Substitutions in a minibinder against a phage tail protein

The target is a phage tail protein from Desulfovibrionaceae.

Target sequence: MKRYFSPETKSFYIEGVGSIPADAVPVTLEQHIEMQSAKENGKIIQSDENGKPVAVEPPPEPEPEPPTYEELRQTAILEKWPMAAQLEALTEAAEDPARPEKMNQLLADVQEVKAKYPKPEGE

Starting binder, a minibinder of 72 residues: SEEEFVEELKEKFEKFLKKSKFKTPKPKKRLKKAFEEELDKLIKGKASEEDIRKFFKRFLKFAEEYRKFFID

Here is the predicted structure of the unmutated complex.
Amino acid sequence: MKRYFSPETKSFYIEGVGSIPADAVPVTLEQHIEMQSAKENGKIIQSDENGKPVAVEPPPEPEPEPPTYEELRQTAILEKWPMAAQLEALTEAAEDPARPEKMNQLLADVQEVKAKYPKPEGE
Amino acid sequence: SEEEFVEELKEKFEKFLKKSKFKTPKPKKRLKKAFEEELDKLIKGKASEEDIRKFFKRFLKFAEEYRKFFID
Repeated sequence: MKRYFSPETKSFYIEGVGSIPADAVPVTLEQHIEMQSAKENGKIIQSDENGKPVAVEPPPEPEPEPPTYEELRQTAILEKWPMAAQLEALTEAAEDPARPEKMNQLLADVQEVKAKYPKPEGE
Repeated sequence: SEEEFVEELKEKFEKFLKKSKFKTPKPKKRLKKAFEEELDKLIKGKASEEDIRKFFKRFLKFAEEYRKFFID
């Protein structure tokens, strides 16, 4: 049973099973099995200069961007002061007569968080 | 109408967020969610238009302080 590899699609084809691309080149059963095994082990199939299949390591997955100082501050403050608690603190401080106790505590905690995650030089 | 009044306030708050100094969408999404939840509570509680306008002014001040907590 004849087998083929298309450099364009980077896929294998078997004679009598669907359409075979015009660029496909013959490969052996052994080559087909070898490439399938390499794919199962996490490699990707590419085409070499001669149109033959080769298995290469996939490119490294990009690492996530580190969180910004703003995001670190947000996470730290929100852990202790959810949005509702911050709103309550500001609302109470704006009353007449003012109840500033929660706002004072929030501001102290915000200052501590800013010291832990300072704004980078150069803004 | 109440529906037009509510929509006017939501539109004003959206314009405030668009002009804000926030550089990322997450804090703006949190503020929008909080605003709409508190506004809904006032509407369901039959707060007067005067009380809702006072809330709106306080919430704008809160939104500015919220930004300062993280950026400044």

All structures and binding outcomes here come from prediction, not measurement.

The first mutant carries P27N and F69I, and in our computational screen it is predicted to bind more weakly than the starting design, our initial template. In the template, binder Pro27 in helix 2 only grazes target Gln74, while binder Phe69 in helix 3 rests against target Gln86, Leu106 and Val110. The mutant cannot be placed reliably on the target, and either substitution could be responsible. The template stays.

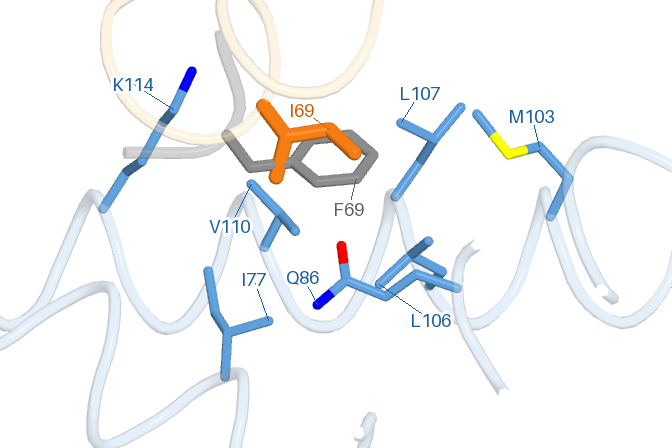
F69I near target Gln86, Leu106 and Val110, with the old side chain in gray, the new one in orange and target residues in blue. Throughout, dashed lines are the polar contacts of just the one model drawn; the discussion ignores those that don't recur across predictions.

Combining A34V, F62M and D72Q is predicted to weaken binding greatly, and no dependable complex emerges. In the template, binder Ala34 in helix 2 just reaches target Met83, and terminal Asp72 hydrogen-bonds through its backbone to target Arg73. Binder Phe62 in helix 3 covers target Met83, Gln86, Leu87 and Leu90. A flexible methionine may cover this largely nonpolar patch less well than a flat ring, though its effect is not isolated. None of the three is kept.

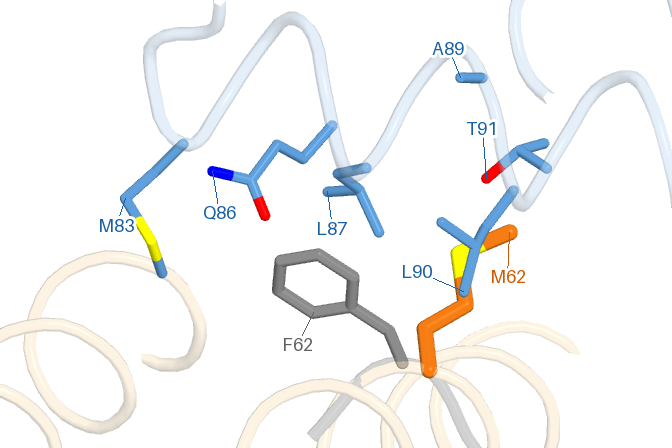
F62M, laid onto the template's pose, beside target Met83, Gln86, Leu87 and Leu90.

For predicted binding, the set A34F, F62Y and F70N is highly beneficial. Where alanine hardly reached the target, binder Phe34 lies against target Met83, Ala84 and Leu87. Binder Tyr62 keeps its ring on target Met83, Gln86 and Leu87 and adds a hydrogen bond to Gln86, though it leaves Leu90. Near the end of helix 3, binder Asn70 gives up phenylalanine's packing on target Arg73 and Ile77, but keeps the backbone bond to Arg73 and hydrogen-bonds to the backbone of Gln74.

Binder Glu38 and Phe59 also withdraw from target Leu87. Broader nonpolar cover and better polar pairing plausibly explain the gain, but no one substitution can take the credit. This mutant becomes the template.

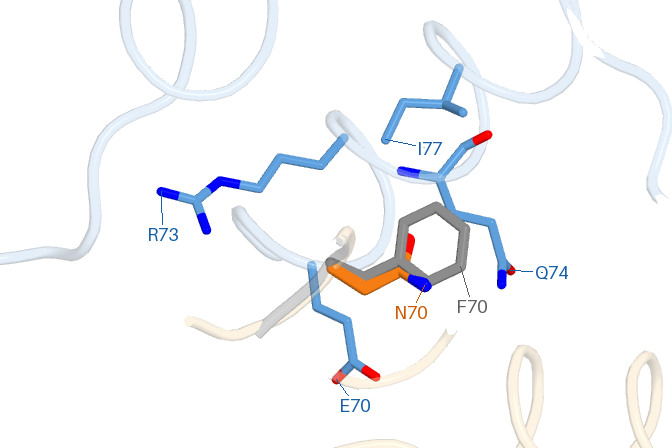
F70N beside target Glu70, Arg73, Gln74 and Ile77.

For the mutant with T24Y, R30V and I71L, modelled binding deteriorates sharply, and its position on the target is uncertain. In the template, binder Thr24, in a loop, skims target Glu70, and binder Ile71 packs against Glu70 while its backbone bonds to target Arg73. Binder Arg30 in helix 2 hydrogen-bonds to target Gln74 and leans on Leu78. Valine has neither arginine's reach nor its polar tip, which makes R30V a reasonable suspect. The template is unchanged.

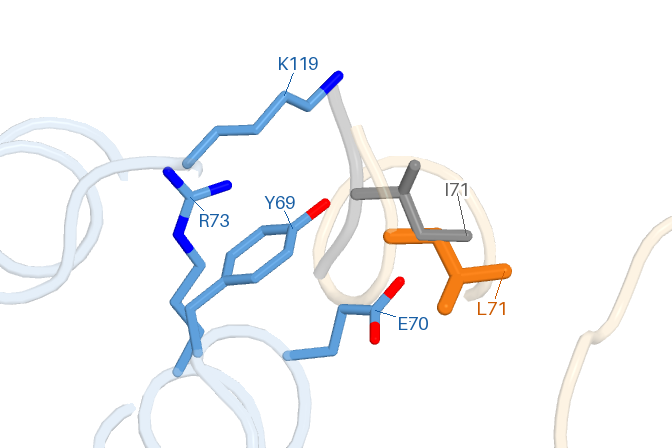
I71L among target Tyr69, Glu70, Arg73 and Lys119.

With F22Y, K26Q and R58P in place, the binder is predicted to fall far short of the template. Binder positions 22 and 26 have no lasting target contact before or after. Binder Arg58 brushes target Leu87, Leu90, Thr91 and Ala94, and proline brushes only Leu87 and Thr91. Proline lacks the backbone NH that a helix needs, so it may distort helix 3. Consistent with this, farther along that helix, binder Phe69 leaves target Val110 and binder Asn70 trades its bond to target Arg73 for one to Gln86. The mutant is dropped.

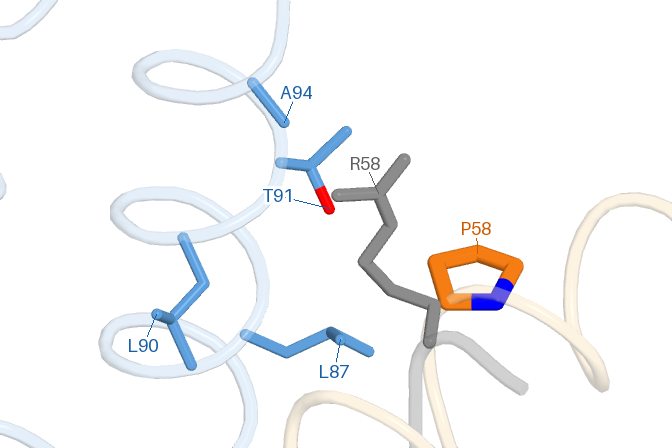
R58P facing target Leu87, Leu90, Thr91 and Ala94.

What L31Y, F59W and E65Y do together is greatly reduce predicted binding, leaving no trustworthy model of the complex. In the template, binder Leu31 in helix 2 sits against target Met83. In helix 3, binder Phe59 lightly meets target Leu87 and binder Glu65 lies along target Leu90. Each substitution adds bulk, so crowding is a possible cause. We keep the template.

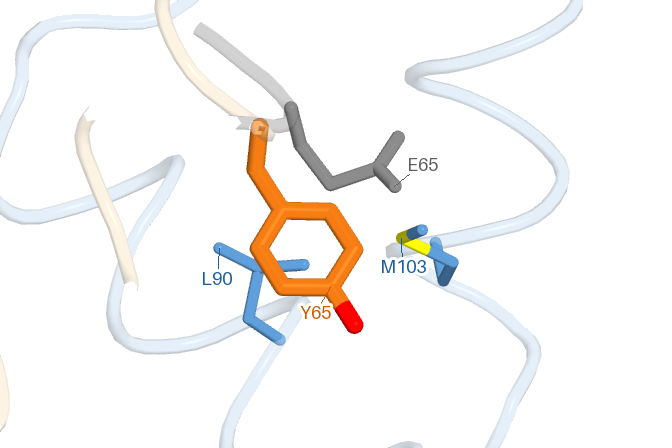
E65Y near target Leu90 and Met103.

In our screen, L31V alone is predicted to weaken binding. The shorter valine scarcely reaches target Met83, on which binder Leu31 rested. Binder Phe59 gains packing against target Leu87, apparently without making up the loss. Leucine's reach seems useful here, and it stays.

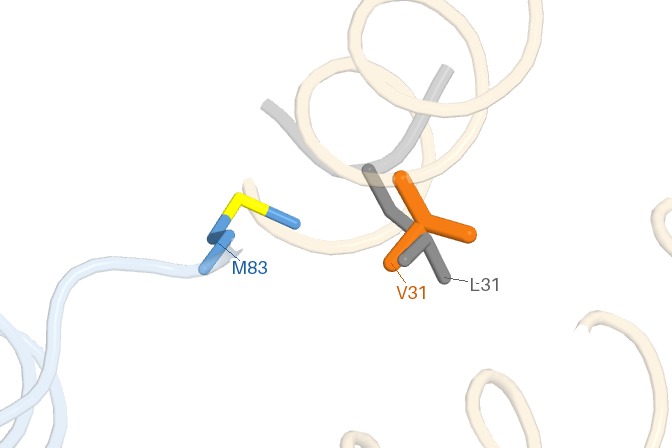
L31V next to target Met83.

The pair F13L and A63V is predicted to strengthen binding. Neither binder position, in helix 1 and helix 3 respectively, holds a persistent target contact before or after, so the effect is probably indirect, perhaps through the packing of the binder's own helices. Binder Tyr62 now reaches target Leu90. Binder Asn70 gains a hydrogen bond to target Gln86 and a backbone bond to Gln74, while losing the one to Arg73. Binder Pro27 and Phe69 slip off target Gln74 and Val110, respectively. Both substitutions enter the template.

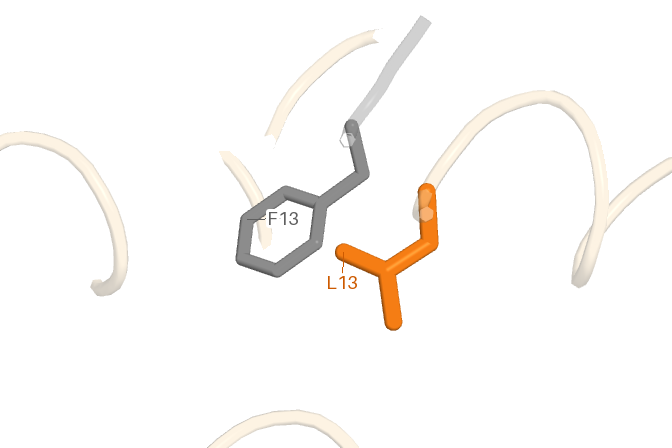
F13L, with no target residue close enough to be drawn.

For computed binding, F34I is very harmful. Binder Phe34 spans target Met83, Ala84 and Leu87, whereas the isoleucine mutant finds no convincing placement. Since this is a single substitution, it suggests that being hydrophobic is not enough here: the patch seems to need the ring's reach and broad face. Phe34 remains.

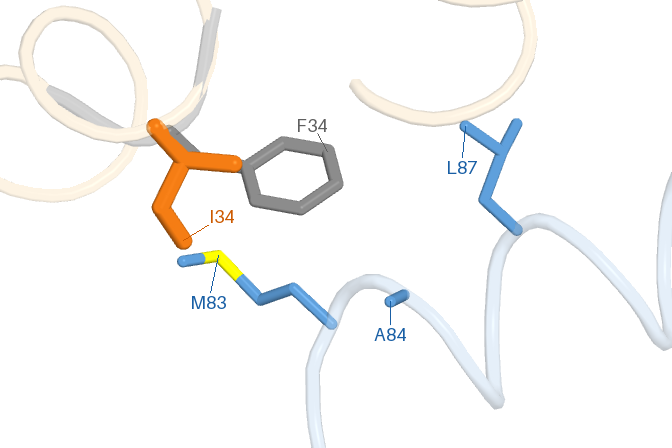
F34I, superimposed on the template's pose, against target Met83, Ala84 and Leu87.

For the Y62W mutant, predicted binding deteriorates steeply. Tryptophan still covers target Met83, Gln86, Leu87 and Leu90, but the hydrogen bond from binder Tyr62 to Gln86 is gone. Binder Arg30 also loses its packing on target Leu78 and Met83, and binder Phe69 leaves target Gln86. The larger ring probably displaces its neighbors as well as removing a well-placed hydroxyl. Tyr62 is retained.

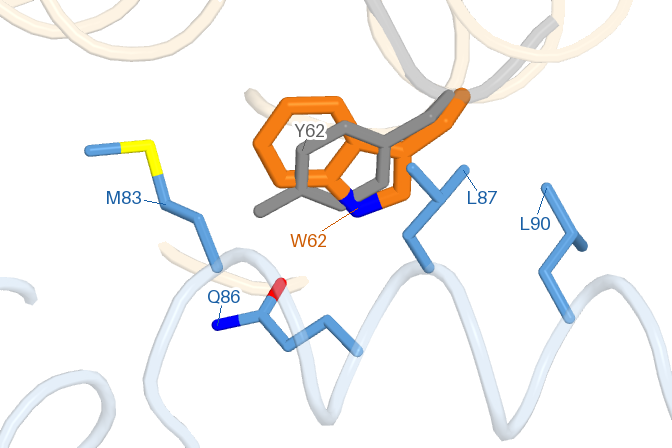
Y62W over target Met83, Gln86, Leu87 and Leu90.

With R30N and K61Y, the binder is expected to underperform the template by a wide margin, and its binding mode is unresolved. Binder Lys61 in helix 3 had only a glancing contact with target Leu90. Binder Arg30 did more, bonding to target Gln74 and lying across Leu78 and Met83. Asparagine is polar but probably too short to do both, although K61Y may also contribute. Neither is adopted.

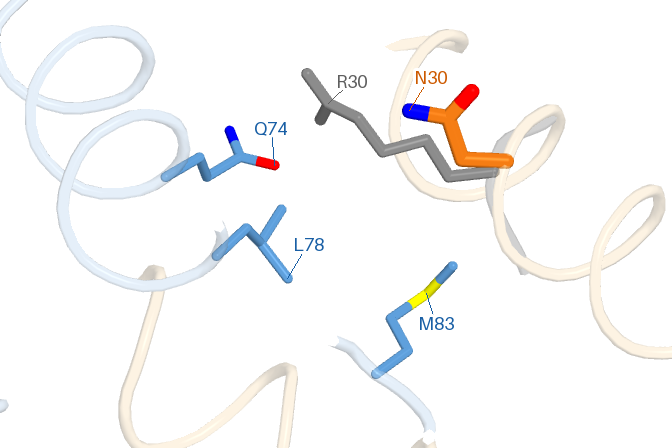
R30N, overlaid on the template's pose, near target Gln74, Leu78 and Met83.

What F69I does, on its own in the current template, is boost predicted binding. Binder Phe69 lay against target Gln86, Met103, Leu106 and Leu107. Isoleucine keeps only Leu106 but gains a backbone hydrogen bond to target Lys114. Elsewhere, binder Arg30 forms a salt bridge with target Glu71, and binder Asn70 loses its backbone bond to target Gln74. A smaller side chain may let the end of helix 3 settle more favorably.

The first mutant also contained F69I, but alongside P27N and in a different background, and either difference could explain its poorer prediction. Here F69I joins the template.

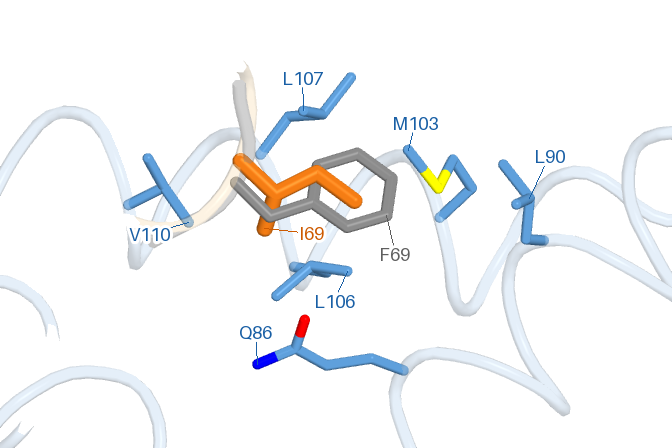
F69I among target Gln86, Met103, Leu106 and Leu107.

In our screen, D72E is predicted to leave binding about the same. The binder's last residue bonds to target Arg73 through its backbone in both versions, so a longer acidic side chain plausibly matters little. The salt bridge between binder Arg30 and target Glu71 disappears, hinting that it is not decisive. The template keeps Asp72.

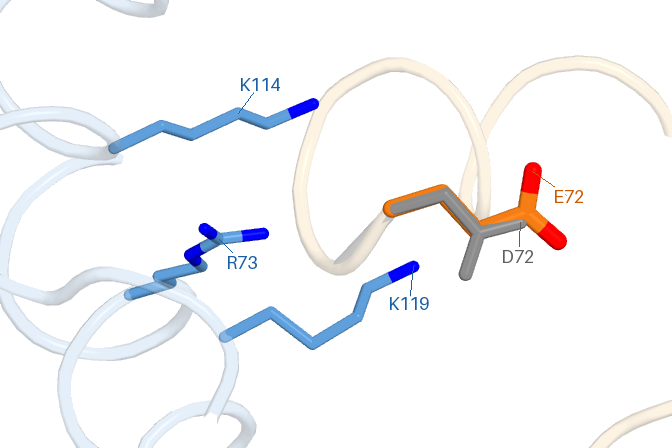
D72E near target Arg73, Lys114 and Lys119.

Together, P27L and I69Y weaken modelled binding severely, and no reliable bound arrangement is found. Binder Pro27 was only at the fringe of target Gln74, while binder Ile69 packed against target Leu106 and bonded to Lys114. Returning a ring to position 69 may undo that fit, but phenylalanine was accommodated there, so the added hydroxyl or the loss of Pro27 may matter more. Both are discarded.

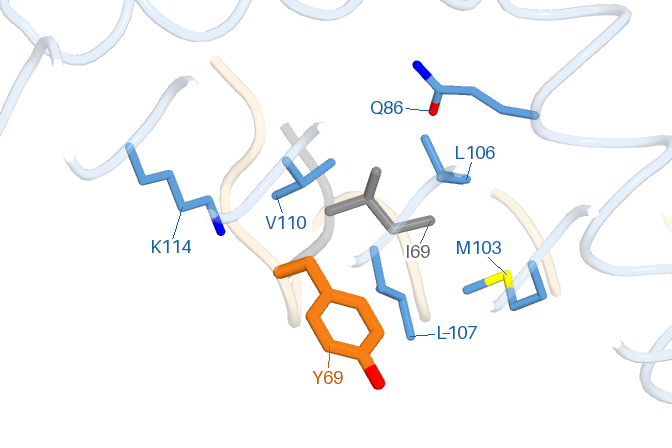
I69Y, placed on the template's pose, near target Gln86, Leu106 and Lys114.

For predicted binding, R30L with Y66E is strongly harmful, and the complex cannot be modelled with confidence. Binder Arg30 paired with target Glu71 and Gln74 and lay on Leu78 and Met83. Binder Tyr66 in helix 3 also bonded to target Gln74 and packed on Met83. Leucine cannot make arginine's polar contacts, and glutamate replaces a ring with a charge beside nonpolar Met83. Either could be costly, and the template stands.

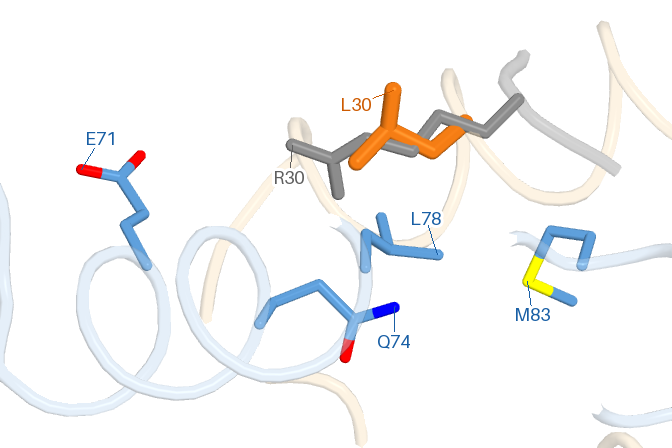
R30L beside target Glu71, Gln74, Leu78 and Met83.

For the mutant with F34L and N70S, computed binding deteriorates greatly, with no well-defined placement on the target. Leucine removes the binder's ring from target Met83, Ala84 and Leu87, echoing F34I. Serine may be too short to keep the hydrogen bond from binder Asn70 to target Gln86. Their shares cannot be separated, and neither is kept.

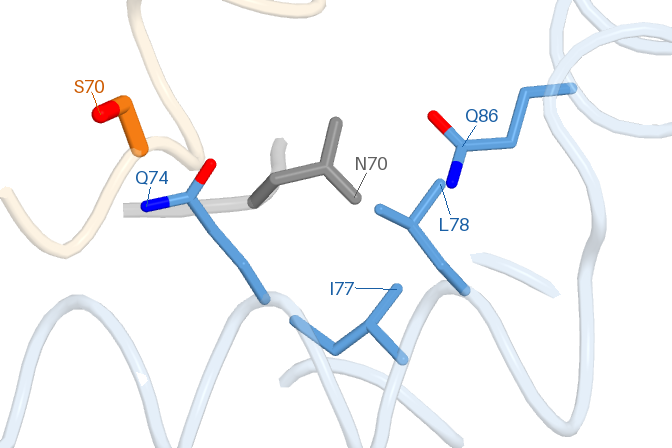
N70S, mapped onto the template's pose, near target Gln74, Ile77, Leu78 and Gln86.

The best design overall is the template carrying F13L, A34F, F62Y, A63V, F69I and F70N. It is predicted to bind far better than the starting design, with a confidently modelled interface.

Final sequence: SEEEFVEELKEKLEKFLKKSKFKTPKPKKRLKKFFEEELDKLIKGKASEEDIRKFFKRFLKYVEEYRKINID

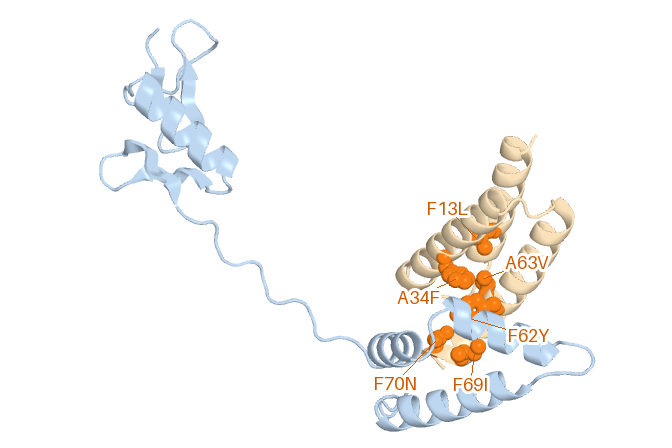
The whole final complex, with the target in pale blue, the binder in pale orange and side chains that differ from the start as orange spheres.

The predictions favor a binder that covers the target's nonpolar patch around Met83, Ala84, Leu87 and Leu90 with well-sized side chains. Single substitutions support phenylalanine over isoleucine at binder position 34, leucine over valine at 31, and tyrosine over tryptophan at 62, where tyrosine also bonds to target Gln86. At binder position 69, compact isoleucine against target Leu106 is preferred to phenylalanine in the improved background.

Around this patch, the models favor polar partners. Binder Arg30 and Tyr66 engage target Gln74 while packing on Met83, and binder Asn70 engages target Gln86, though these were only ever changed in combination. In the final model, binder Lys23, Lys26 and Arg30 meet the acidic target Glu70 and Glu71, and the backbone at the binder's C-terminal end bonds to target Arg73 and Lys114. Binder position 72 accepts either acidic residue, and Leu13 and Val63 help as a pair without steady target contact.

The predictions argue against losing the ring at binder position 34, enlarging it at 62 or shortening Leu31. More tentatively, they argue against replacing binder Arg30, putting proline in helix 3 or adding several bulky rings around the patch at once.